Researcher: The target is a VRR-NUC domain-containing protein from Acetatifactor: MREKEIEKYLVNRAAEMGGRALKFVSPGCTGVPDRLVILPGGKIGFLELKAPGKKLRKEQYHRIRRLWDLGCWADAADSREGVDLFLKSLSTGIPVPARAPGMLETEEEP

The starting nanobody, numbered sequentially along its chain, is: QVQLVEYGGGSVQAGGYLRLSCVASGSTGPFEYMGWYRQAPGKERELVASIIGRNGINYADSVKGRFTISRDNAKNTVYLQMNSLKPEDTAVYYCAAFRYSPNPRTYWGQGTQVTVSS

Structure prediction before any mutation:
């Protein structure tokens, strides 16, 4: 499964929920999550998509952390299951990690 | 190792008030997310109020204007002030906390009963 297939899944699932998943581009700012997800009720989150088995770079991880510090919903996913977890978490407001175990290049804290 | 303990539940009459608190122990830093959820018999657990980061506050429509969430990061504590209580607020109230880390997870308290009588 390629990242494009996971992206299509995200786009379709968000649409089924009455929302949208948009490509997010931030020129001059590296590591920013590449999808902006909007669900009914003004529920907005950022999602980094990876092909299965591909890992977050340290920089991407830190940007997701900073988004949470700023009050934003943010995560990463490398599977259809991860996309579903992210969408459910965003829609219900109950945080459940969408990122699979071992999805970082290096572990920064145990 | 992380433990969440809820305080402040109980029984009150309609129109009354309660203040819930949730103390987190076993963490070396603040949580990015803390929130309150409730579950009435026969219903699914639902969000009541949450706070993300410093000022990312969200409320369920059914509690807006009546409930206020706040946090004290120095005490690793989140509060829920519940005013103008109604019988439909009767539920078990749960605290949740989330920290986005290399091994992220969501922590839940055991729950505290809130009963609002007519």

Modeller: Every structure here is predicted, and each effect on binding comes from a computed interface score rather than an experiment.

Researcher: With the starting design as the reference, what does Pro104 to Asp in CDR3 do?

Modeller: That mutant ranks worse. Proline rests against the target's Pro97 and Arg99, whereas aspartate makes no lasting contact, despite the nearby positive charge. A small charged group seems a poor replacement for that nonpolar surface.

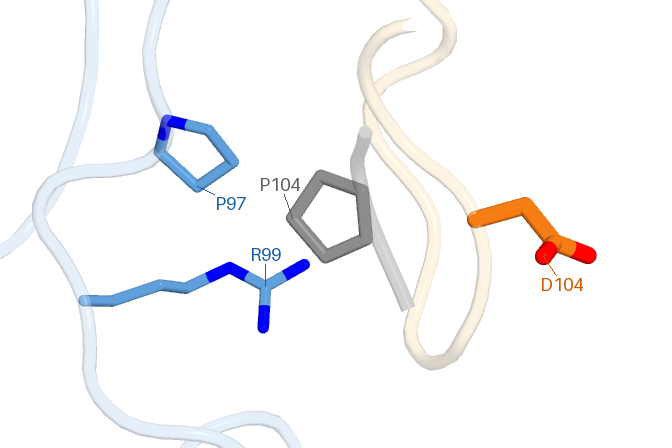
Pro104 to Asp beside target Pro97 and Arg99, with the old side chain gray, the new one orange and target residues blue. Throughout, dashed lines are the polar contacts of just the one model drawn; the discussion ignores those that don't recur across predictions.

Researcher: What about Phe98 to Lys with Tyr100 to Gln, both in CDR3?

Modeller: The modelled interaction gets much weaker, and no reliable pose emerges. Phe98 normally lies against the target's Trp68, Pro95 and Pro97. Tyr100 covers target Tyr61, Ile64, Arg65 and Trp68 and hydrogen-bonds to Asp75 and Arg99. Flexible polar chains probably cover these surfaces poorly, though neither substitution can be singled out.

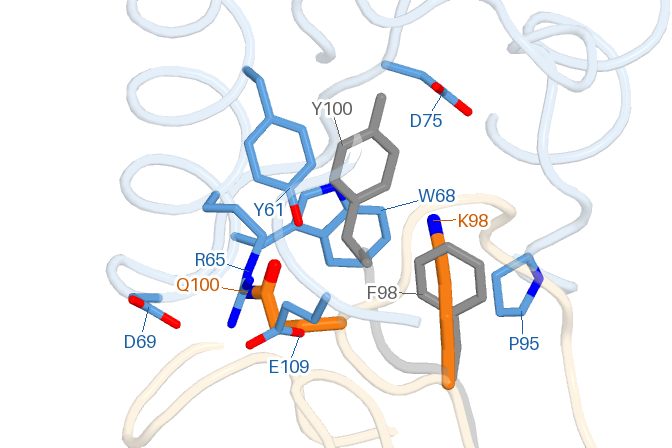
Phe98 to Lys and Tyr100 to Gln, laid onto the reference pose near target Tyr61, Trp68 and Pro95.

Researcher: And Tyr100 to Arg alone?

Modeller: It is far inferior by the score. Arginine forms a salt bridge with the target's Asp75 but gives up all of tyrosine's packing, and the binder's Pro102 and Pro104 lose contacts with target Arg99. One charge pair apparently cannot make up for that.

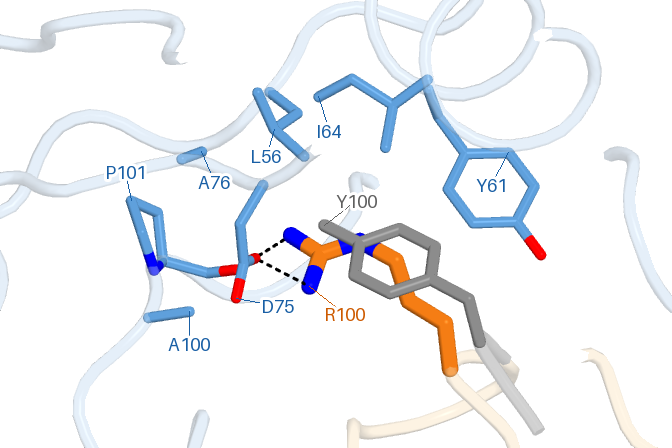
Tyr100 to Arg with target Tyr61, Ile64 and Asp75.

Researcher: Suppose Tyr100 to Thr comes with Tyr33 to His in CDR1.

Modeller: The ranking is about the same, so the reference stays. Histidine keeps Tyr33's packing on the target's Trp68, Trp73 and Pro95, without its hydrogen bond to the Gly93 backbone. Threonine hydrogen-bonds to target Tyr61 and, through its backbone, Arg99, while the binder's Ser101 settles against Tyr61. These new contacts may offset the lost ring.

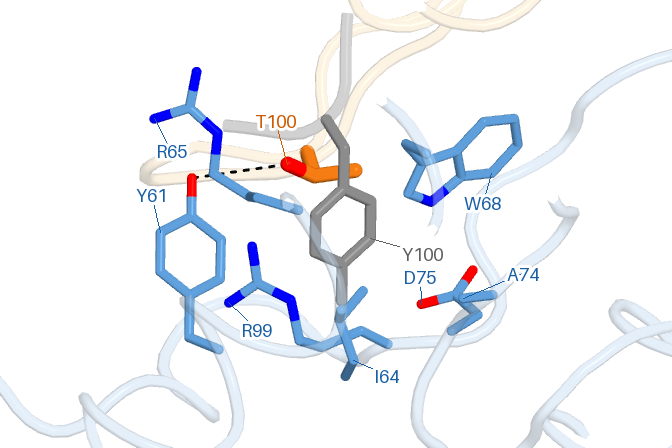
Tyr100 to Thr with target Tyr61, Trp68 and Arg99.

Researcher: How does Tyr33 to Ile fare with Gly53 to Asp in CDR2?

Modeller: This is expected to be a much weaker binder, and its placement is uncertain. Isoleucine removes the flat ring beside the target's tryptophans. Gly53 only grazes target Trp68 and Asp69, so an aspartate there could crowd the helix or repel Asp69. Either might be responsible.

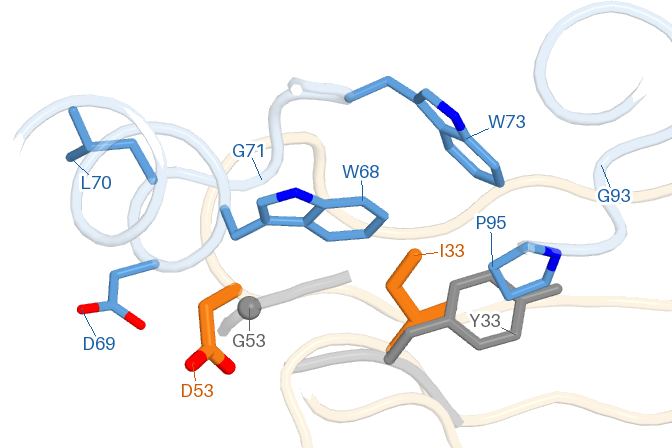
Tyr33 to Ile and Gly53 to Asp, laid onto the reference pose near target Trp68, Asp69 and Trp73.

Researcher: Take Ile52 to Pro in CDR2 together with Phe98 to Ile.

Modeller: The modelled interface deteriorates sharply, leaving no trustworthy pose. Ile52 ordinarily sits against the target's Trp68, Gly71 and Trp73, and Phe98 also touches Trp68. Proline could distort the CDR2 backbone, and isoleucine, branched close to its backbone, may fit poorly where the ring was.

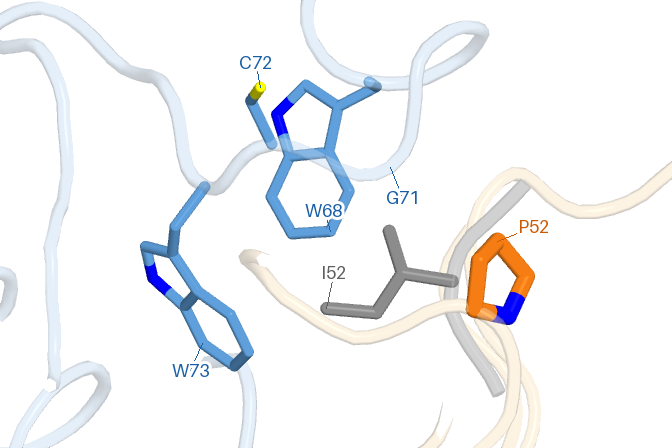
Ile52 to Pro, laid onto the reference pose near target Trp68, Gly71 and Trp73.

Researcher: What happens with Phe98 to Met and Tyr100 to Lys?

Modeller: That mutant ranks far worse and cannot be placed with confidence. Both rings flanking the target's Trp68 are gone. Methionine is still hydrophobic, but lysine brings a positive charge near target Arg65, so the result says little about methionine alone.

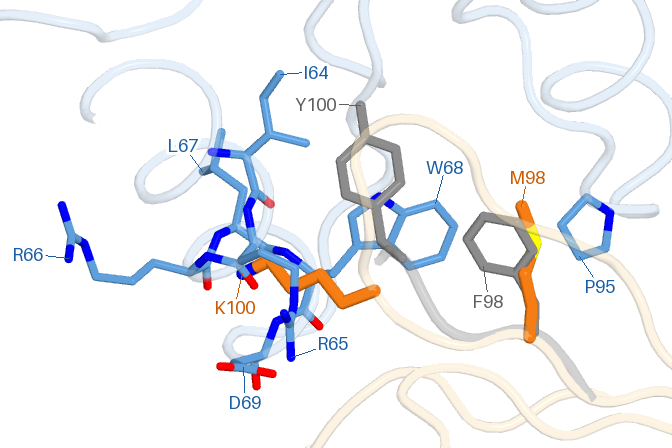
Phe98 to Met and Tyr100 to Lys, laid onto the reference pose near target Arg65, Trp68 and Pro95.

Researcher: And Ile52 to Val with Tyr100 to Phe?

Modeller: The modelled interaction gets weaker. Valine reaches the same target residues as isoleucine. Phenylalanine still packs against the target's Tyr61, Ile64 and Arg65, but loses Trp68 and, lacking a hydroxyl, the hydrogen bonds to Asp75 and Arg99. Those losses may matter, although the smaller valine could contribute.

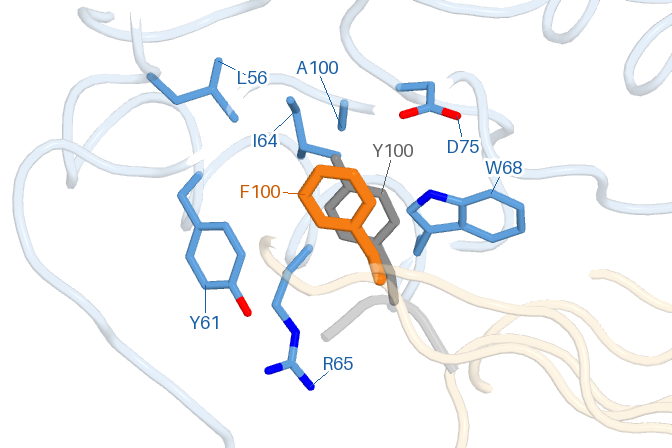
Tyr100 to Phe with target Tyr61, Ile64, Arg65 and Asp75.

Researcher: What comes of Tyr33 to Phe plus Arg105 to Ser in CDR3?

Modeller: The score is essentially unchanged, and the reference stays. Phenylalanine retains the packing on target Trp68, Trp73 and Pro95 while dropping the hydrogen bond to Gly93, which suggests the hydroxyl is dispensable. Binder residue 105 merely brushes target Pro97 in either form.

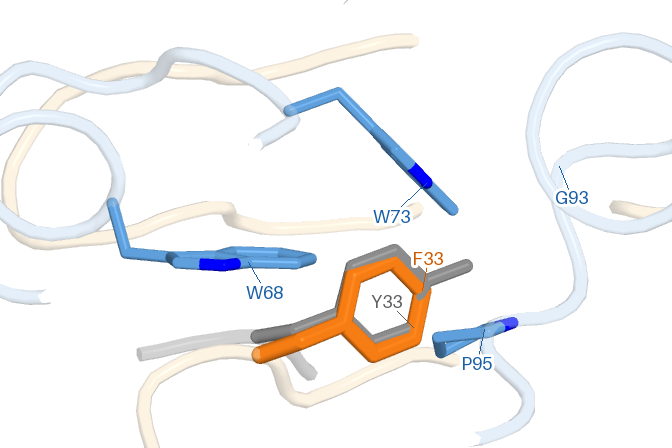
Tyr33 to Phe with target Trp68, Trp73, Gly93 and Pro95.

Researcher: How about Phe98 to Tyr and Thr106 to Trp in CDR3?

Modeller: The pair is far inferior by the score, with no dependable pose. Thr106 normally touches the target's Pro95 and hydrogen-bonds to its backbone. Tryptophan is much bulkier and may disrupt that fit, while tyrosine adds a hydroxyl to the nonpolar patch around target Trp68 and Pro95.

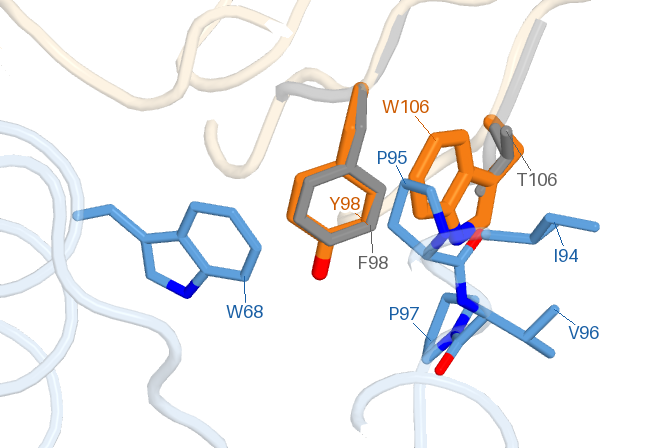
Phe98 to Tyr and Thr106 to Trp, laid onto the reference pose near target Trp68, Pro95 and Pro97.

Researcher: What does Glu32 to Gln in CDR1 do?

Modeller: The modelled interface improves, and this mutant becomes the reference. Glutamate makes a salt bridge with the target's Arg65 but sits near the like-charged Asp69. Glutamine keeps the packing on target Trp68 and hydrogen-bonds to both Asp69 and the Arg65 backbone. Replacing repulsion with hydrogen bonds appears to be worth more than the salt bridge.

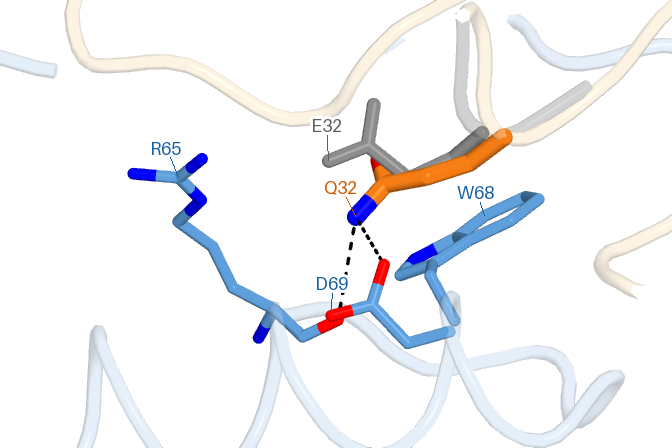
Glu32 to Gln with target Arg65, Trp68 and Asp69.

Researcher: On that reference, what about Tyr100 to Leu?

Modeller: It is expected to be a weaker binder. Leucine keeps contact with the target's Tyr61, Ile64 and Arg65 but no longer reaches Trp68 or Asp75. The binder's Gln32 also loses both its hydrogen bonds, so the effect seems to spread into CDR1.

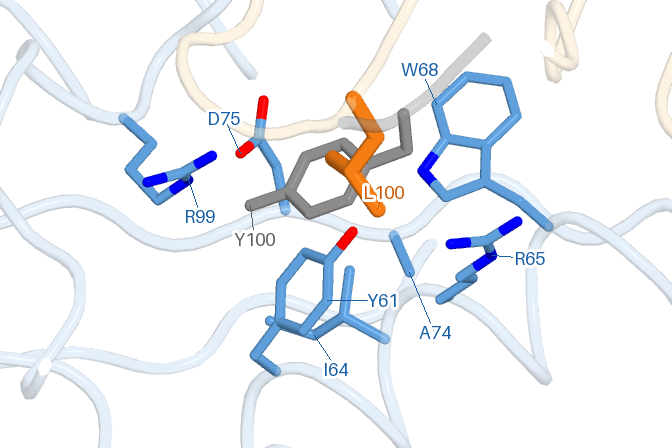
Tyr100 to Leu with target Tyr61, Ile64, Trp68 and Asp75.

Researcher: And Gly53 to Asn combined with Phe98 to Gln?

Modeller: This ranks far worse, and the predicted pose is unreliable. Glutamine replaces the ring against target Trp68 and Pro95 with a polar amide. Asparagine adds bulk where glycine skims target Trp68, Asp69 and Gly71. Both are plausible causes.

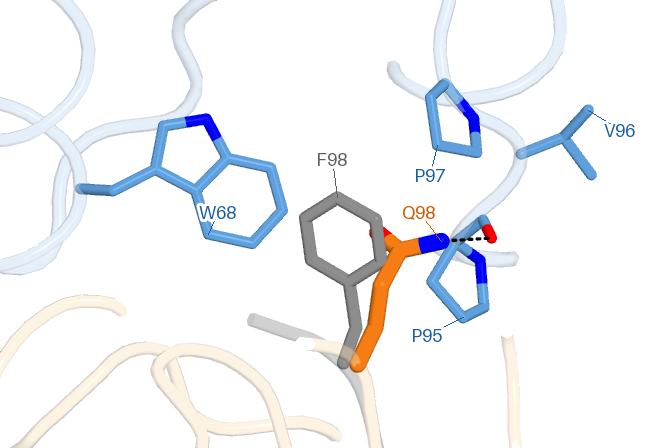
Phe98 to Gln with target Trp68, Pro95 and Pro97.

Researcher: What follows from Phe98 to Pro with Pro102 to Ile in CDR3?

Modeller: The modelled interaction becomes much weaker, without a credible pose. The binder's Pro102 had touched target Tyr61, Leu104 and Glu108, with a backbone hydrogen bond to Arg99. Adding one proline and removing another could reshape CDR3, besides costing Phe98's packing.

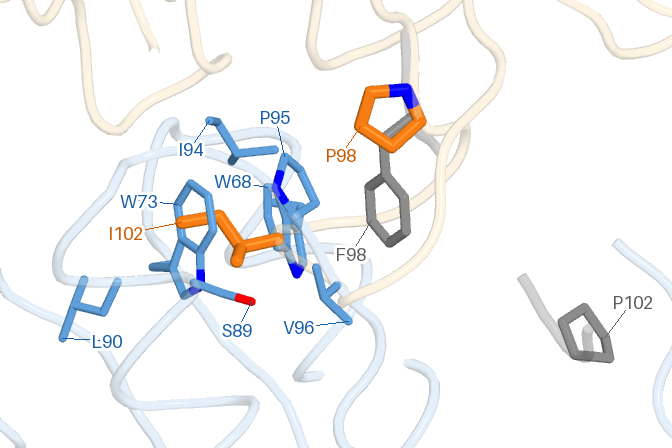
Phe98 to Pro and Pro102 to Ile, laid onto the reference pose near target Trp68, Trp73 and Pro95.

Researcher: How does Pro104 to Lys compare?

Modeller: It is inferior by the score. Lysine trades proline's contact with target Pro97 for a salt bridge to Asp75, and the pose shifts. The binder's Tyr100, Ser101 and Pro102 all lose hydrogen bonds to target Arg99, which probably outweighs the new charge pair.

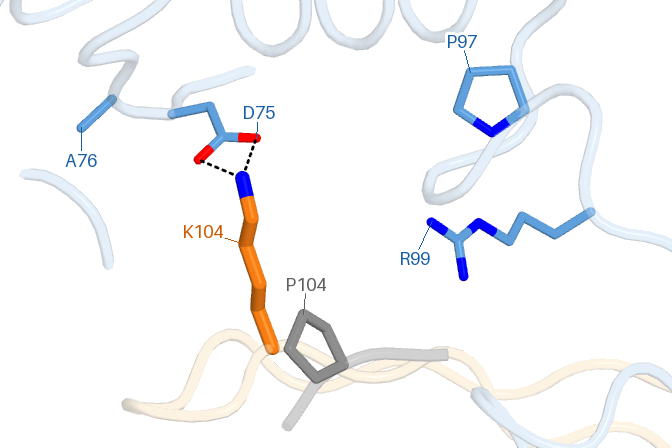
Pro104 to Lys with target Asp75, Pro97 and Arg99.

Researcher: What about Tyr100 to Phe with Thr106 to Val?

Modeller: The modelled interface deteriorates greatly. Each substitution removes a hydroxyl. Phenylalanine still packs along the target's helix but loses the hydrogen bonds to Asp75 and Arg99, and valine touches target Pro95 without bonding to its backbone. Packing alone seems insufficient here, though the loss cannot be divided between the two.

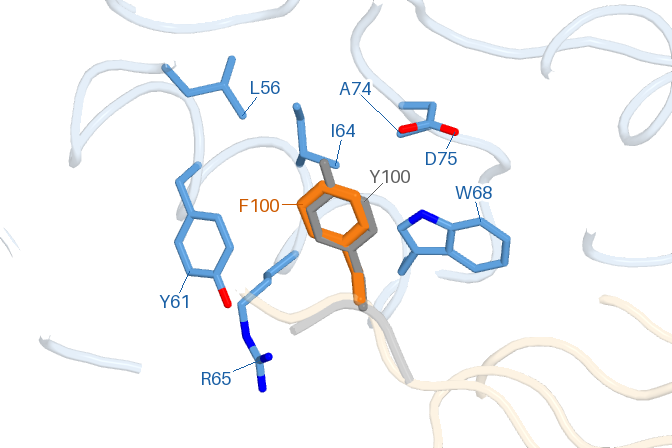
Tyr100 to Phe with target Tyr61, Arg65, Trp68 and Asp75.

Researcher: And Pro102 to Lys alongside Pro104 to Leu?

Modeller: This mutant ranks better and becomes the reference. Lys102 keeps contact with target Leu104 and Glu108 and the backbone bond to Arg99, adding a backbone bond to Tyr61 and a salt bridge to Glu109. The binder's new Leu104 lies against target Pro97 and now Arg99 too, although Tyr100 loses its bond to Arg99. A positive charge plausibly suits the target's acidic tail, and leucine its proline surface, but neither is isolated.

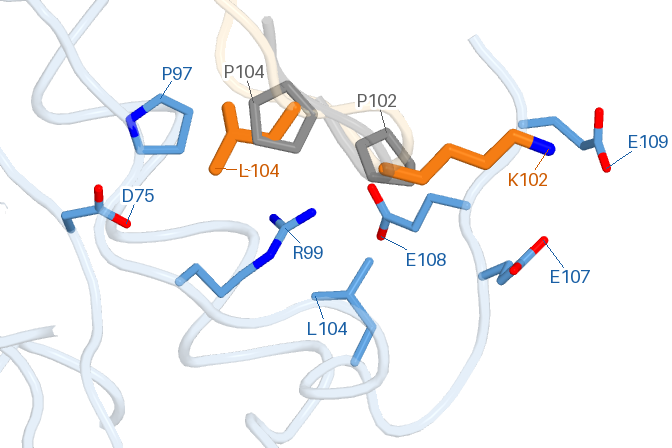
Pro102 to Lys and Pro104 to Leu with target Pro97, Arg99, Glu108 and Glu109.

Researcher: From there, what do Tyr33 to Phe and Phe98 to Leu do?

Modeller: Together they give what is expected to be a stronger binder, and both are kept. Phe33 holds on to target Trp73 and Pro95 but lets go of Trp68 and the Gly93 hydrogen bond. Leu98 preserves contact with target Trp68 and Pro95 and adds Pro97, while the binder's Tyr37 gains Pro95. The pair may simply fit around these prolines more closely.

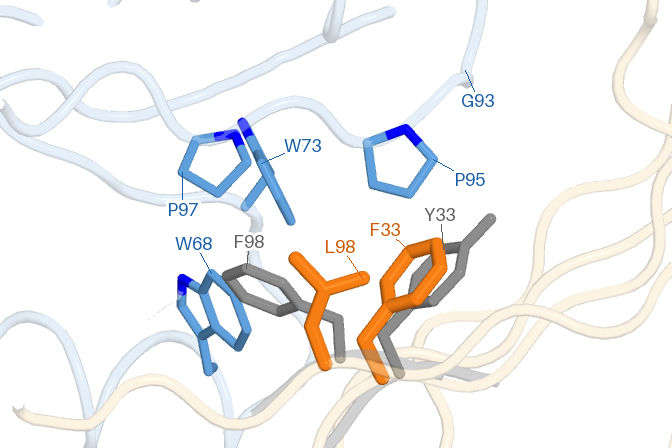
Tyr33 to Phe and Phe98 to Leu with target Trp68, Trp73, Pro95 and Pro97.

Researcher: Which design is best overall?

Modeller: That last mutant, carrying Gln32, Phe33, Leu98, Lys102 and Leu104. It ranks far better than the start, and its interface is confidently predicted. Its sequence is: QVQLVEYGGGSVQAGGYLRLSCVASGSTGPFQFMGWYRQAPGKERELVASIIGRNGINYADSVKGRFTISRDNAKNTVYLQMNSLKPEDTAVYYCAALRYSKNLRTYWGQGTQVTVSS

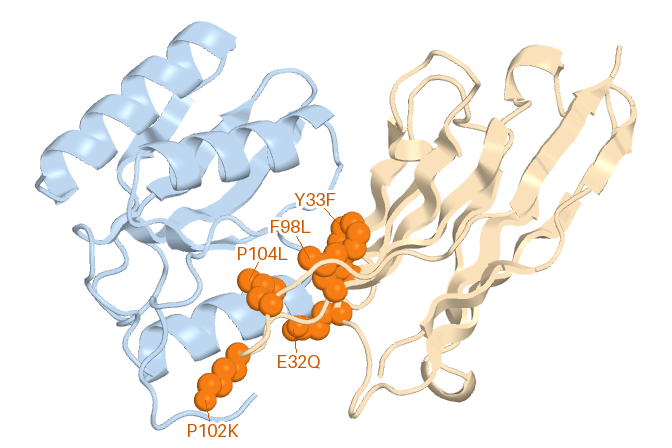
The final complex, with the target pale blue, the binder pale orange and side chains that differ from the start as orange spheres.

Researcher: What does this target want from a binder?

Modeller: The predictions favor nonpolar coverage of the target's Trp68, Trp73, Pro95 and Pro97, supplied by a ring at binder position 33, isoleucine at 52, leucine or phenylalanine at 98 and leucine at 104. Framework residues Tyr37 and Trp108 extend this to target Ile94.

Around that patch they favor well-placed hydrogen bonds: neutral Gln32 to target Asp69, Thr106 to the Pro95 backbone, and Tyr100 to Asp75 while its ring covers the helix. Only threonine, paired with His33, matches tyrosine at 100. Lys102 is favored together with Leu104, though its salt bridge is absent from the final model.

They disfavor a negative charge at binder position 32, either charge at 104 and a positive charge at 100, even when it pairs with target Asp75. Replacing Gly53 or Thr106, or putting a polar residue at 98, also looks risky, although that evidence comes only from paired substitutions.